The target was a DUF309 domain-containing protein from an Acidobacteriota bacterium: MVLEDRSHDPKVLMAQGMDGLPENYLKGIELFNAGRFYECHEVLEEIWLRAEGTEREFLHALIQAAAALYHDQRGNLKGAEGVFIRAKRNFDSLPRIVMRLDIPGFVCLLEDYLAGTRRSGSIVNPPLIQLTDKNHD

The starting binder was a nanobody, numbered sequentially along its chain: QVQLQESGGGLVQAGGSLRLSCAASGTTIRRNETGWYRQAPGKEREFVATIYSDRNPFYADSVKGRFTISRDNAKNTVYLQMNSLKPEDTAVYYCAVVIDPFTDRLYWGQGTQVTVSS

Predicted complex (target, then binder):
Amino acid sequence: MVLEDRSHDPKVLMAQGMDGLPENYLKGIELFNAGRFYECHEVLEEIWLRAEGTEREFLHALIQAAAALYHDQRGNLKGAEGVFIRAKRNFDSLPRIVMRLDIPGFVCLLEDYLAGTRRSGSIVNPPLIQLTDKNHD
Amino acid sequence: QVQLQESGGGLVQAGGSLRLSCAASGTTIRRNETGWYRQAPGKEREFVATIYSDRNPFYADSVKGRFTISRDNAKNTVYLQMNSLKPEDTAVYYCAVVIDPFTDRLYWGQGTQVTVSS
Repeated sequence: MVLEDRSHDPKVLMAQGMDGLPENYLKGIELFNAGRFYECHEVLEEIWLRAEGTEREFLHALIQAAAALYHDQRGNLKGAEGVFIRAKRNFDSLPRIVMRLDIPGFVCLLEDYLAGTRRSGSIVNPPLIQLTDKNHD
Repeated sequence: QVQLQESGGGLVQAGGSLRLSCAASGTTIRRNETGWYRQAPGKEREFVATIYSDRNPFYADSVKGRFTISRDNAKNTVYLQMNSLKPEDTAVYYCAVVIDPFTDRLYWGQGTQVTVSS
């Protein structure tokens, strides 16, 4: 068992509560939660390029969510809103949970955050992703 | 270079039907979000329908049950079947595709005129 070098052991990375998820997906979630949205999209895009069906549509919408937050960080609130509207459409056609992400819950957090930023210019609760512990696929 | 070419517009009586086509080149619609938008005179361009990499179409409320989006991957073509047309459906209809989800840039066709007379 590798303790300090957990990033070099794929079995340990998968054992971080999310069995069967790609390493770049977990990395993308980490980057998203760190507010590093440009880097997030780069690692998710690698998976998205090879993905098909429901996973491809989900990753497309998740990359759009990162893009909306990237625009928001740069003060482009109109651009953020436009991208979010399209992301929401793509999320709407998906099952409730894809790749351990609760989609309605996440969309609600993202929508509330972007609405709050537009209204007050201050951040109350950033839209952090918490992957589910249970397999609801 | 991405190119989209719409066809199938025209003049039709209220209650009638039209089928629009959008032929794509320079990109593959099978793996990309592709859709239809429309713009009536003096109004902003509005969303009509979208279809993505599998068969999960999404529709604007104003067209649900009357319009059907579909595609032919072998012909790299997306369609919009418009039934029960109303005068308020009169607009220029544009095909659009999203190739890169992060830039989220829509690539547009030239548009095709649909006119619904009462």

Nothing was measured in the lab; all structures and outcomes here are computed predictions.

The first design combined two replacements in the binder, arginine 31 to glutamate in CDR1 and phenylalanine 58 to tyrosine in CDR2. Relative to the starting nanobody, which served as the reference, they reduced predicted binding. Arg31 had formed a salt bridge with the target's Glu52 and a hydrogen bond to its Leu49 backbone. Glutamate made neither, and the binder's Arg30 also lost its bridge to Glu52. Tyr58 lay against the target's Arg89 and Asp92 just as phenylalanine had, so the charge reversal was the likelier cause, though it was not tested alone.

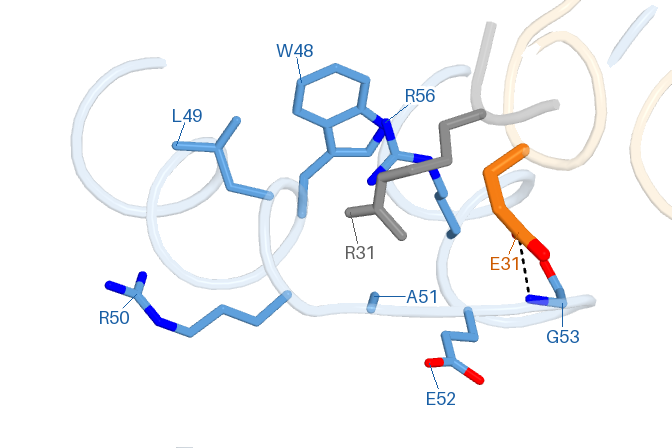
Arginine 31 to glutamate, with the old side chain in gray, the new one in orange, and target residues including Leu49, Glu52 and Arg56 in blue. Dashes in these pictures mark polar contacts in a single prediction; some don't hold up in repeat predictions, and the text doesn't count them.

The next design changed asparagine 32 to tyrosine in CDR1 and serine 53 to threonine in CDR2. For this pair, predicted binding was higher. Asn32 had only grazed the target's Arg56, whereas the tyrosine ring rested against its Trp48. Thr53 turned serine's faint contact with the target's Gly53 and Glu57 into closer packing and a hydrogen bond to Glu57. Either replacement could have been responsible, and both entered the reference.

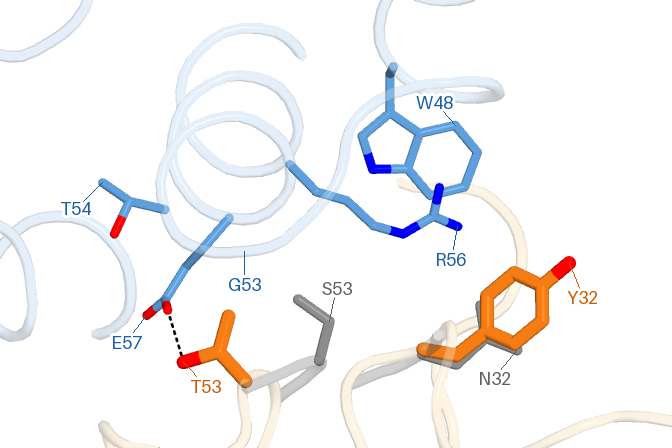
Asparagine 32 to tyrosine and serine 53 to threonine, near the target's Trp48, Gly53, Arg56 and Glu57.

Changing the binder's tyrosine 32 to glutamine led to a loss of predicted affinity. Like the original asparagine, glutamine merely brushed the target's Arg56 and made no contact with its Trp48. This suggested that a broad aromatic ring suited the tryptophan surface better than an amide did. Tyr32 stayed.

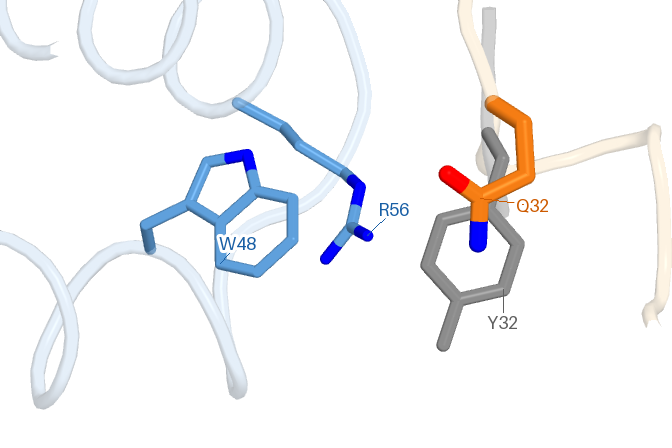
Tyrosine 32 to glutamine, beside the target's Trp48 and Arg56.

Against the reference, valine 98 to aspartate in CDR3 likely won on binding, according to the prediction. Valine had simply leaned on the target's His60. Aspartate kept that contact and added hydrogen bonds to His60 and nearby Gln64, so a carboxylate seemed a better match for this polar patch. Elsewhere, the binder's Arg55 gained a hydrogen bond to the target's Asn90, while the binder's Asp104 let go of the target's Gln64 and Arg86. This design became the reference.

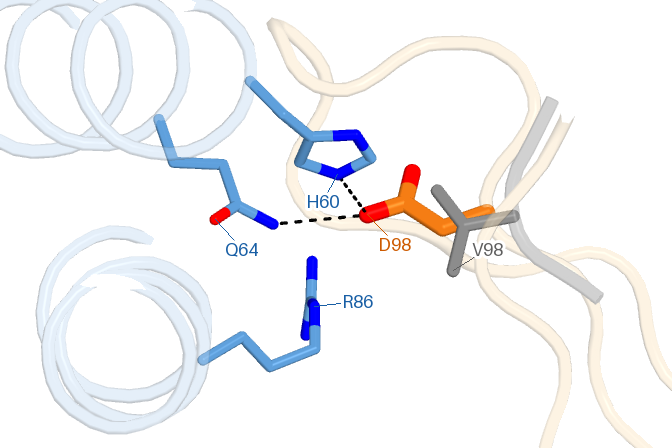
Valine 98 to aspartate, with the target's His60, Gln64 and Arg86.

Once the binder acquired aspartate 104 to asparagine, also in CDR3, the complex was predicted to be less stable. In the reference, Asp104 sat against the target's His71 and Gly79 and hydrogen-bonded to its Asn76. The neutral amide traded these for contact with the target's Val83 and a hydrogen bond to its Arg86. That was apparently a poor exchange, and Asp104 was retained.

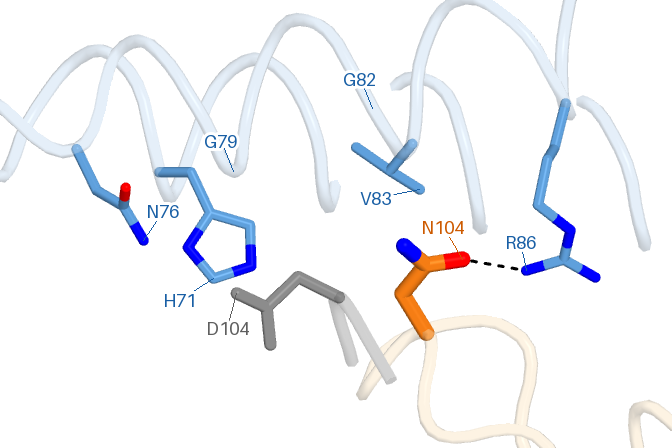
Aspartate 104 to asparagine, among the target's His71, Asn76, Gly79, Val83 and Arg86.

Back in CDR1, the effect of arginine 31 to aspartate was to reduce predicted binding sharply. Arg31 had sat close to a like charge, the target's Arg56, and aspartate turned that pairing into a salt bridge. But it gave up the links to the target's Glu52 and Leu49, and the binder's Tyr37 and Tyr52 lost hydrogen bonds to the target's Arg89 and His60, respectively. Relieving the repulsion seemed to cost far more than it returned, and the reference stood.

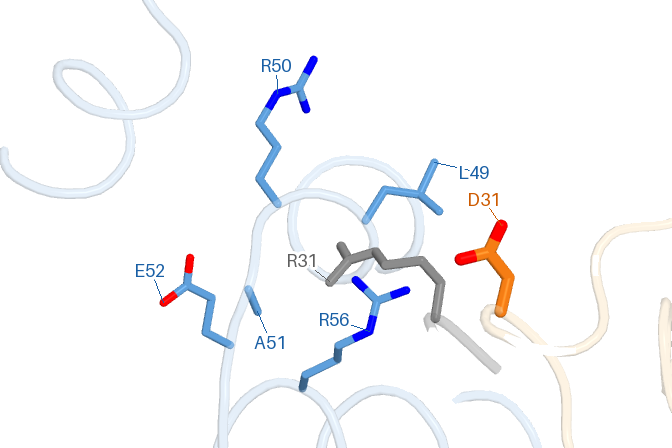
Arginine 31 to aspartate, near the target's Leu49, Glu52 and Arg56.

For phenylalanine 102 to valine in CDR3, predicted binding held about steady. The ring had filled a largely hydrophobic pocket lined by the target's Phe37, Tyr38, His41, Ile63, Ala66, Ala67 and Tyr70. Valine reached only Tyr38 and His41, but new backbone hydrogen bonds joined binder positions 102 and 104 to the target's His71. These may have offset the lost packing. With no clear gain, the reference kept Phe102.

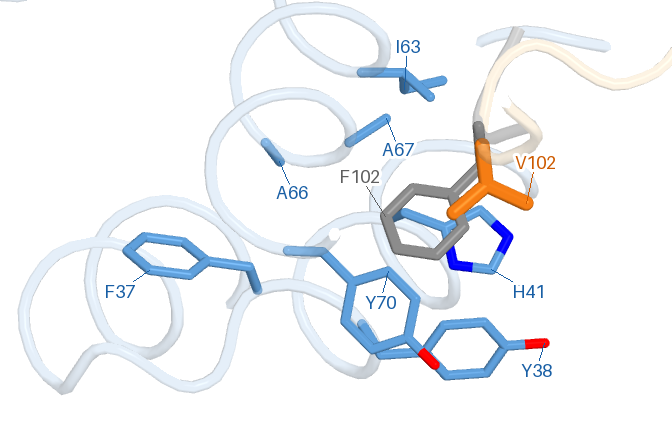
Phenylalanine 102 to valine, surrounded by target residues including Phe37, Tyr38, His41, Ile63 and Tyr70.

Trimming the binder's arginine 31 to alanine brought a loss of predicted affinity. The backbone hydrogen bond to the target's Arg56 survived, but a methyl group could not replace the bonds to its Glu52 and Leu49. Since alanine introduced no negative charge, the result suggested that arginine itself was contributing. The replacement was dropped.

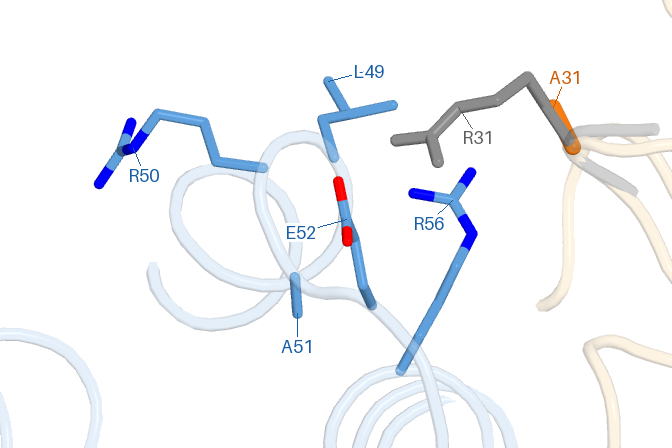
Arginine 31 to alanine, with the target's Leu49, Glu52 and Arg56.

Set against the reference, leucine 106 to aspartate in CDR3 was predicted to lose on binding by a wide margin. Leucine had rested against the target's Arg86, and aspartate formed a salt bridge with it instead. Meanwhile, the binder's Arg31 lost its bridge to the target's Glu52, and hydrogen bonds from the binder's Tyr37 and Tyr52 disappeared. Arginine has a greasy stem as well as a charged tip, and nonpolar contact may have been worth more here than charge pairing. Leu106 stayed.

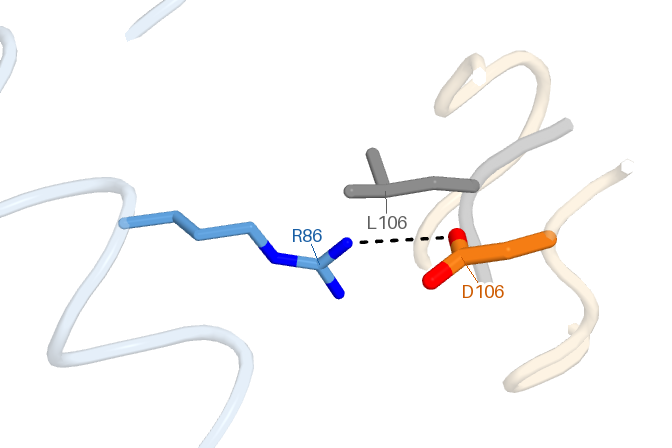
Leucine 106 to aspartate, beside the target's Arg86.

When the binder instead took on leucine 106 to tryptophan, the modelled complex was far less stable. Despite its size, tryptophan hardly met the target's Arg86. The binder's Asp104 gained a salt bridge to that residue, but its Tyr37 and Arg55 lost hydrogen bonds to the target's Arg89 and Asn90. Shape therefore seemed to matter as well as hydrophobicity, and leucine was again retained.

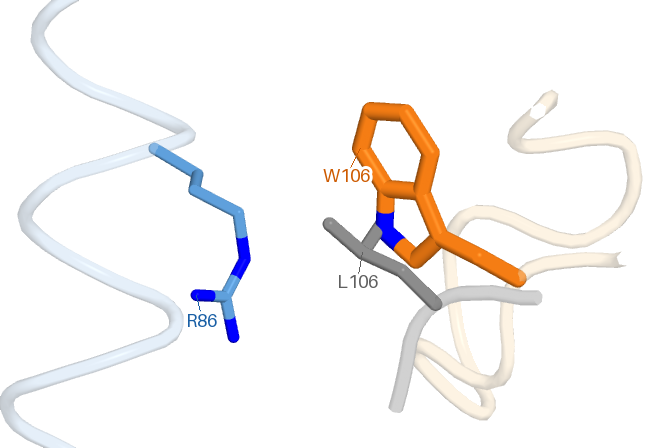
Leucine 106 to tryptophan, beside the target's Arg86.

In CDR2, tyrosine 52 to glutamine together with threonine 53 to tyrosine greatly reduced predicted binding. Tyr52 had hydrogen-bonded to the target's Trp48 and His60 while nestling against its Arg56, Glu57 and His60. Glutamine kept only the Glu57 contact and found a hydrogen bond to the target's Asn90. Tyr53 exchanged threonine's bond to Glu57 for one to Arg56. Losing the well-connected ring at 52 was a plausible cause, but the two effects could not be separated. Neither replacement was kept.

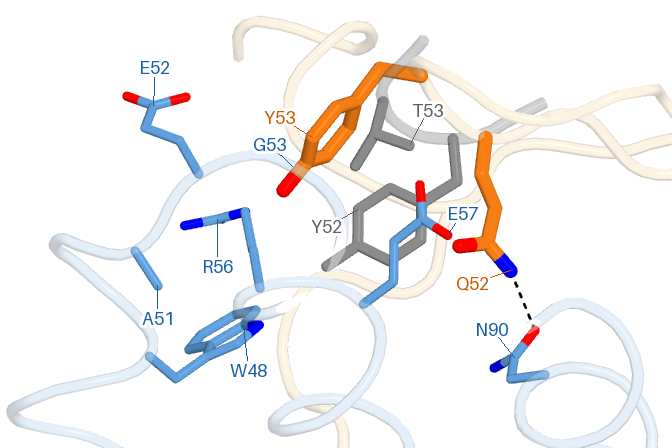
Tyrosine 52 to glutamine and threonine 53 to tyrosine, near the target's Trp48, Gly53, Arg56, Glu57 and Asn90.

For threonine 103 to serine in CDR3, computed binding was higher. Threonine had only skimmed the target's His71, Val83 and Arg86, whereas serine made a backbone hydrogen bond to Arg86. Removing the branching methyl group may have let the loop settle into a position where that bond could form. Ser103 joined the reference.

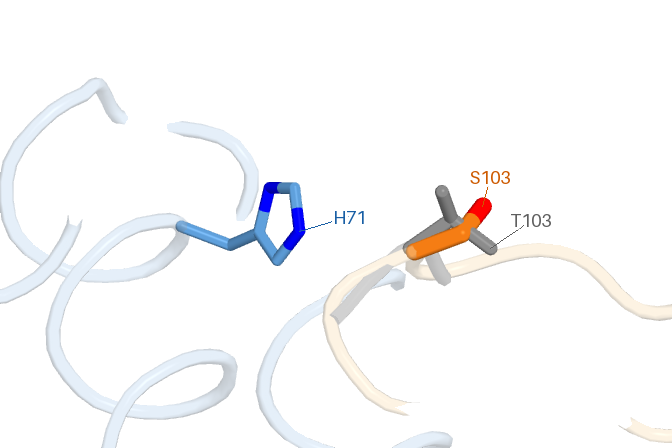
Threonine 103 to serine, with the target's His71.

On this new background, arginine 31 to glycine in CDR1 gave a drop in predicted affinity. As with alanine, the backbone bond to the target's Arg56 remained while the links to its Glu52 and Leu49 vanished. Every substitute tried at this position had lost those links, which pointed to them as the reason arginine was favored. The reference was unchanged.

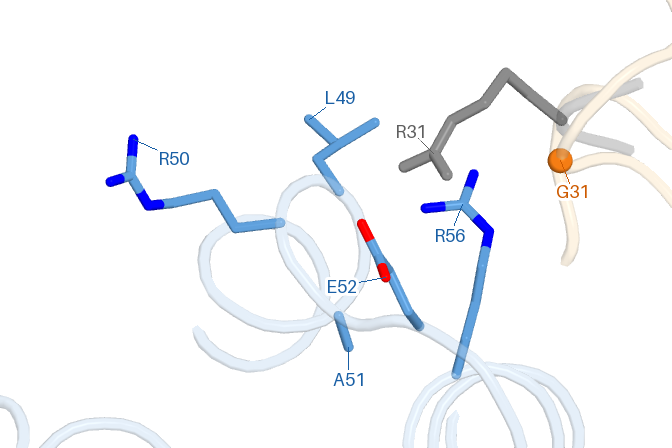
Arginine 31 to glycine, near the target's Leu49, Glu52 and Arg56.

A design pairing phenylalanine 102 to leucine with leucine 106 to phenylalanine, both in CDR3, likely lost heavily to the reference on modelled binding. Leu102 stayed in the pocket but no longer reached the target's Phe37, Ile63 or Ala66, while Phe106 still lay against its Arg86. These contacts did not readily explain so large a drop. Position 102 had tolerated valine and position 106 had accepted neither earlier substitute, which cast suspicion on Phe106 without isolating it. Both replacements were discarded.

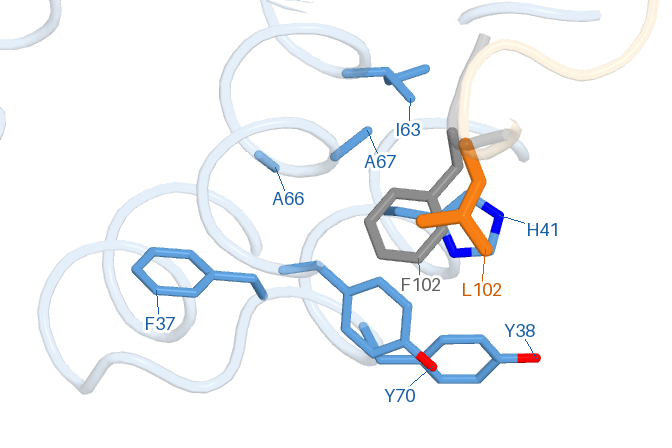
Phenylalanine 102 to leucine, among target residues including Phe37, Tyr38, His41, Ile63 and Tyr70.

With threonine 53 to serine in CDR2 and serine 103 to threonine in CDR3, both restoring starting residues, the complex was expected to be less stable. Ser53 preserved the packing and hydrogen bond with the target's Glu57, but Thr103 lost the backbone bond to its Arg86. The binder's Tyr52 also parted from the target's Arg56. The result agreed with the earlier preference for serine at 103 and left the role of position 53 unresolved. The reference stood.

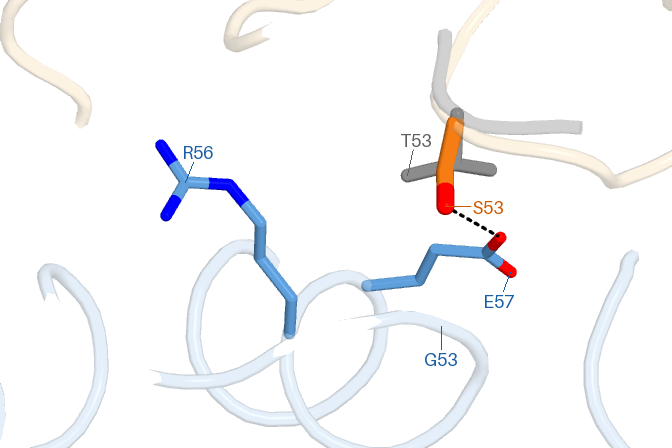
Threonine 53 to serine, with the target's Gly53, Arg56 and Glu57.

The best design overall carried asparagine 32 to tyrosine, serine 53 to threonine, valine 98 to aspartate and threonine 103 to serine. It was predicted to bind far better than the starting nanobody, and its interface was modelled with confidence.

Its sequence was: QVQLQESGGGLVQAGGSLRLSCAASGTTIRRYETGWYRQAPGKEREFVATIYTDRNPFYADSVKGRFTISRDNAKNTVYLQMNSLKPEDTAVYYCAVDIDPFSDRLYWGQGTQVTVSS

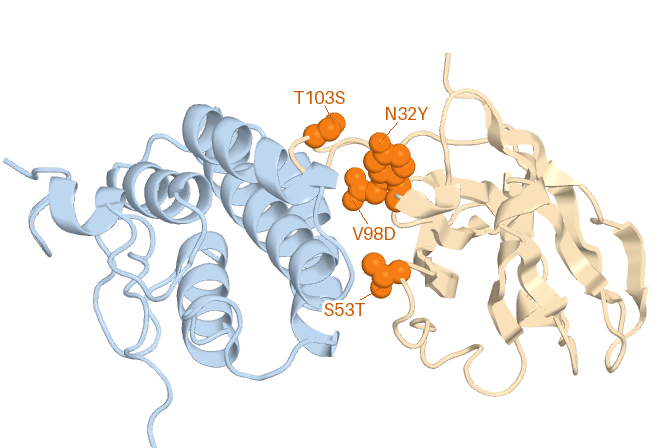
The whole final complex, with the target in pale blue, the binder in pale orange and the side chains that differ from the start as orange spheres.

For this target, the predictions favored a binder with arginine at 31 to reach the target's Glu52 and Leu49 backbone, and an aromatic ring at 32 to meet its Trp48. In CDR2, they favored keeping tyrosine at 52, bonded to the target's Trp48, Arg56 and His60, alongside a small hydroxyl side chain at 53 for its Glu57, although neither position was changed alone.

In CDR3, the preferred residues were aspartate at 98 for the target's His60 and Gln64, serine at 103 for a backbone bond to its Arg86, aspartate at 104 near its Asn76, and leucine at 106 against Arg86. The binder's Phe102 filled the hydrophobic pocket, though valine did about as well. The predictions argued against acidic or tiny residues at 31, glutamine at 32, asparagine at 104, and acidic or bulky aromatic residues at 106. They also warned against adding a salt bridge to a target arginine at the expense of contacts already in place.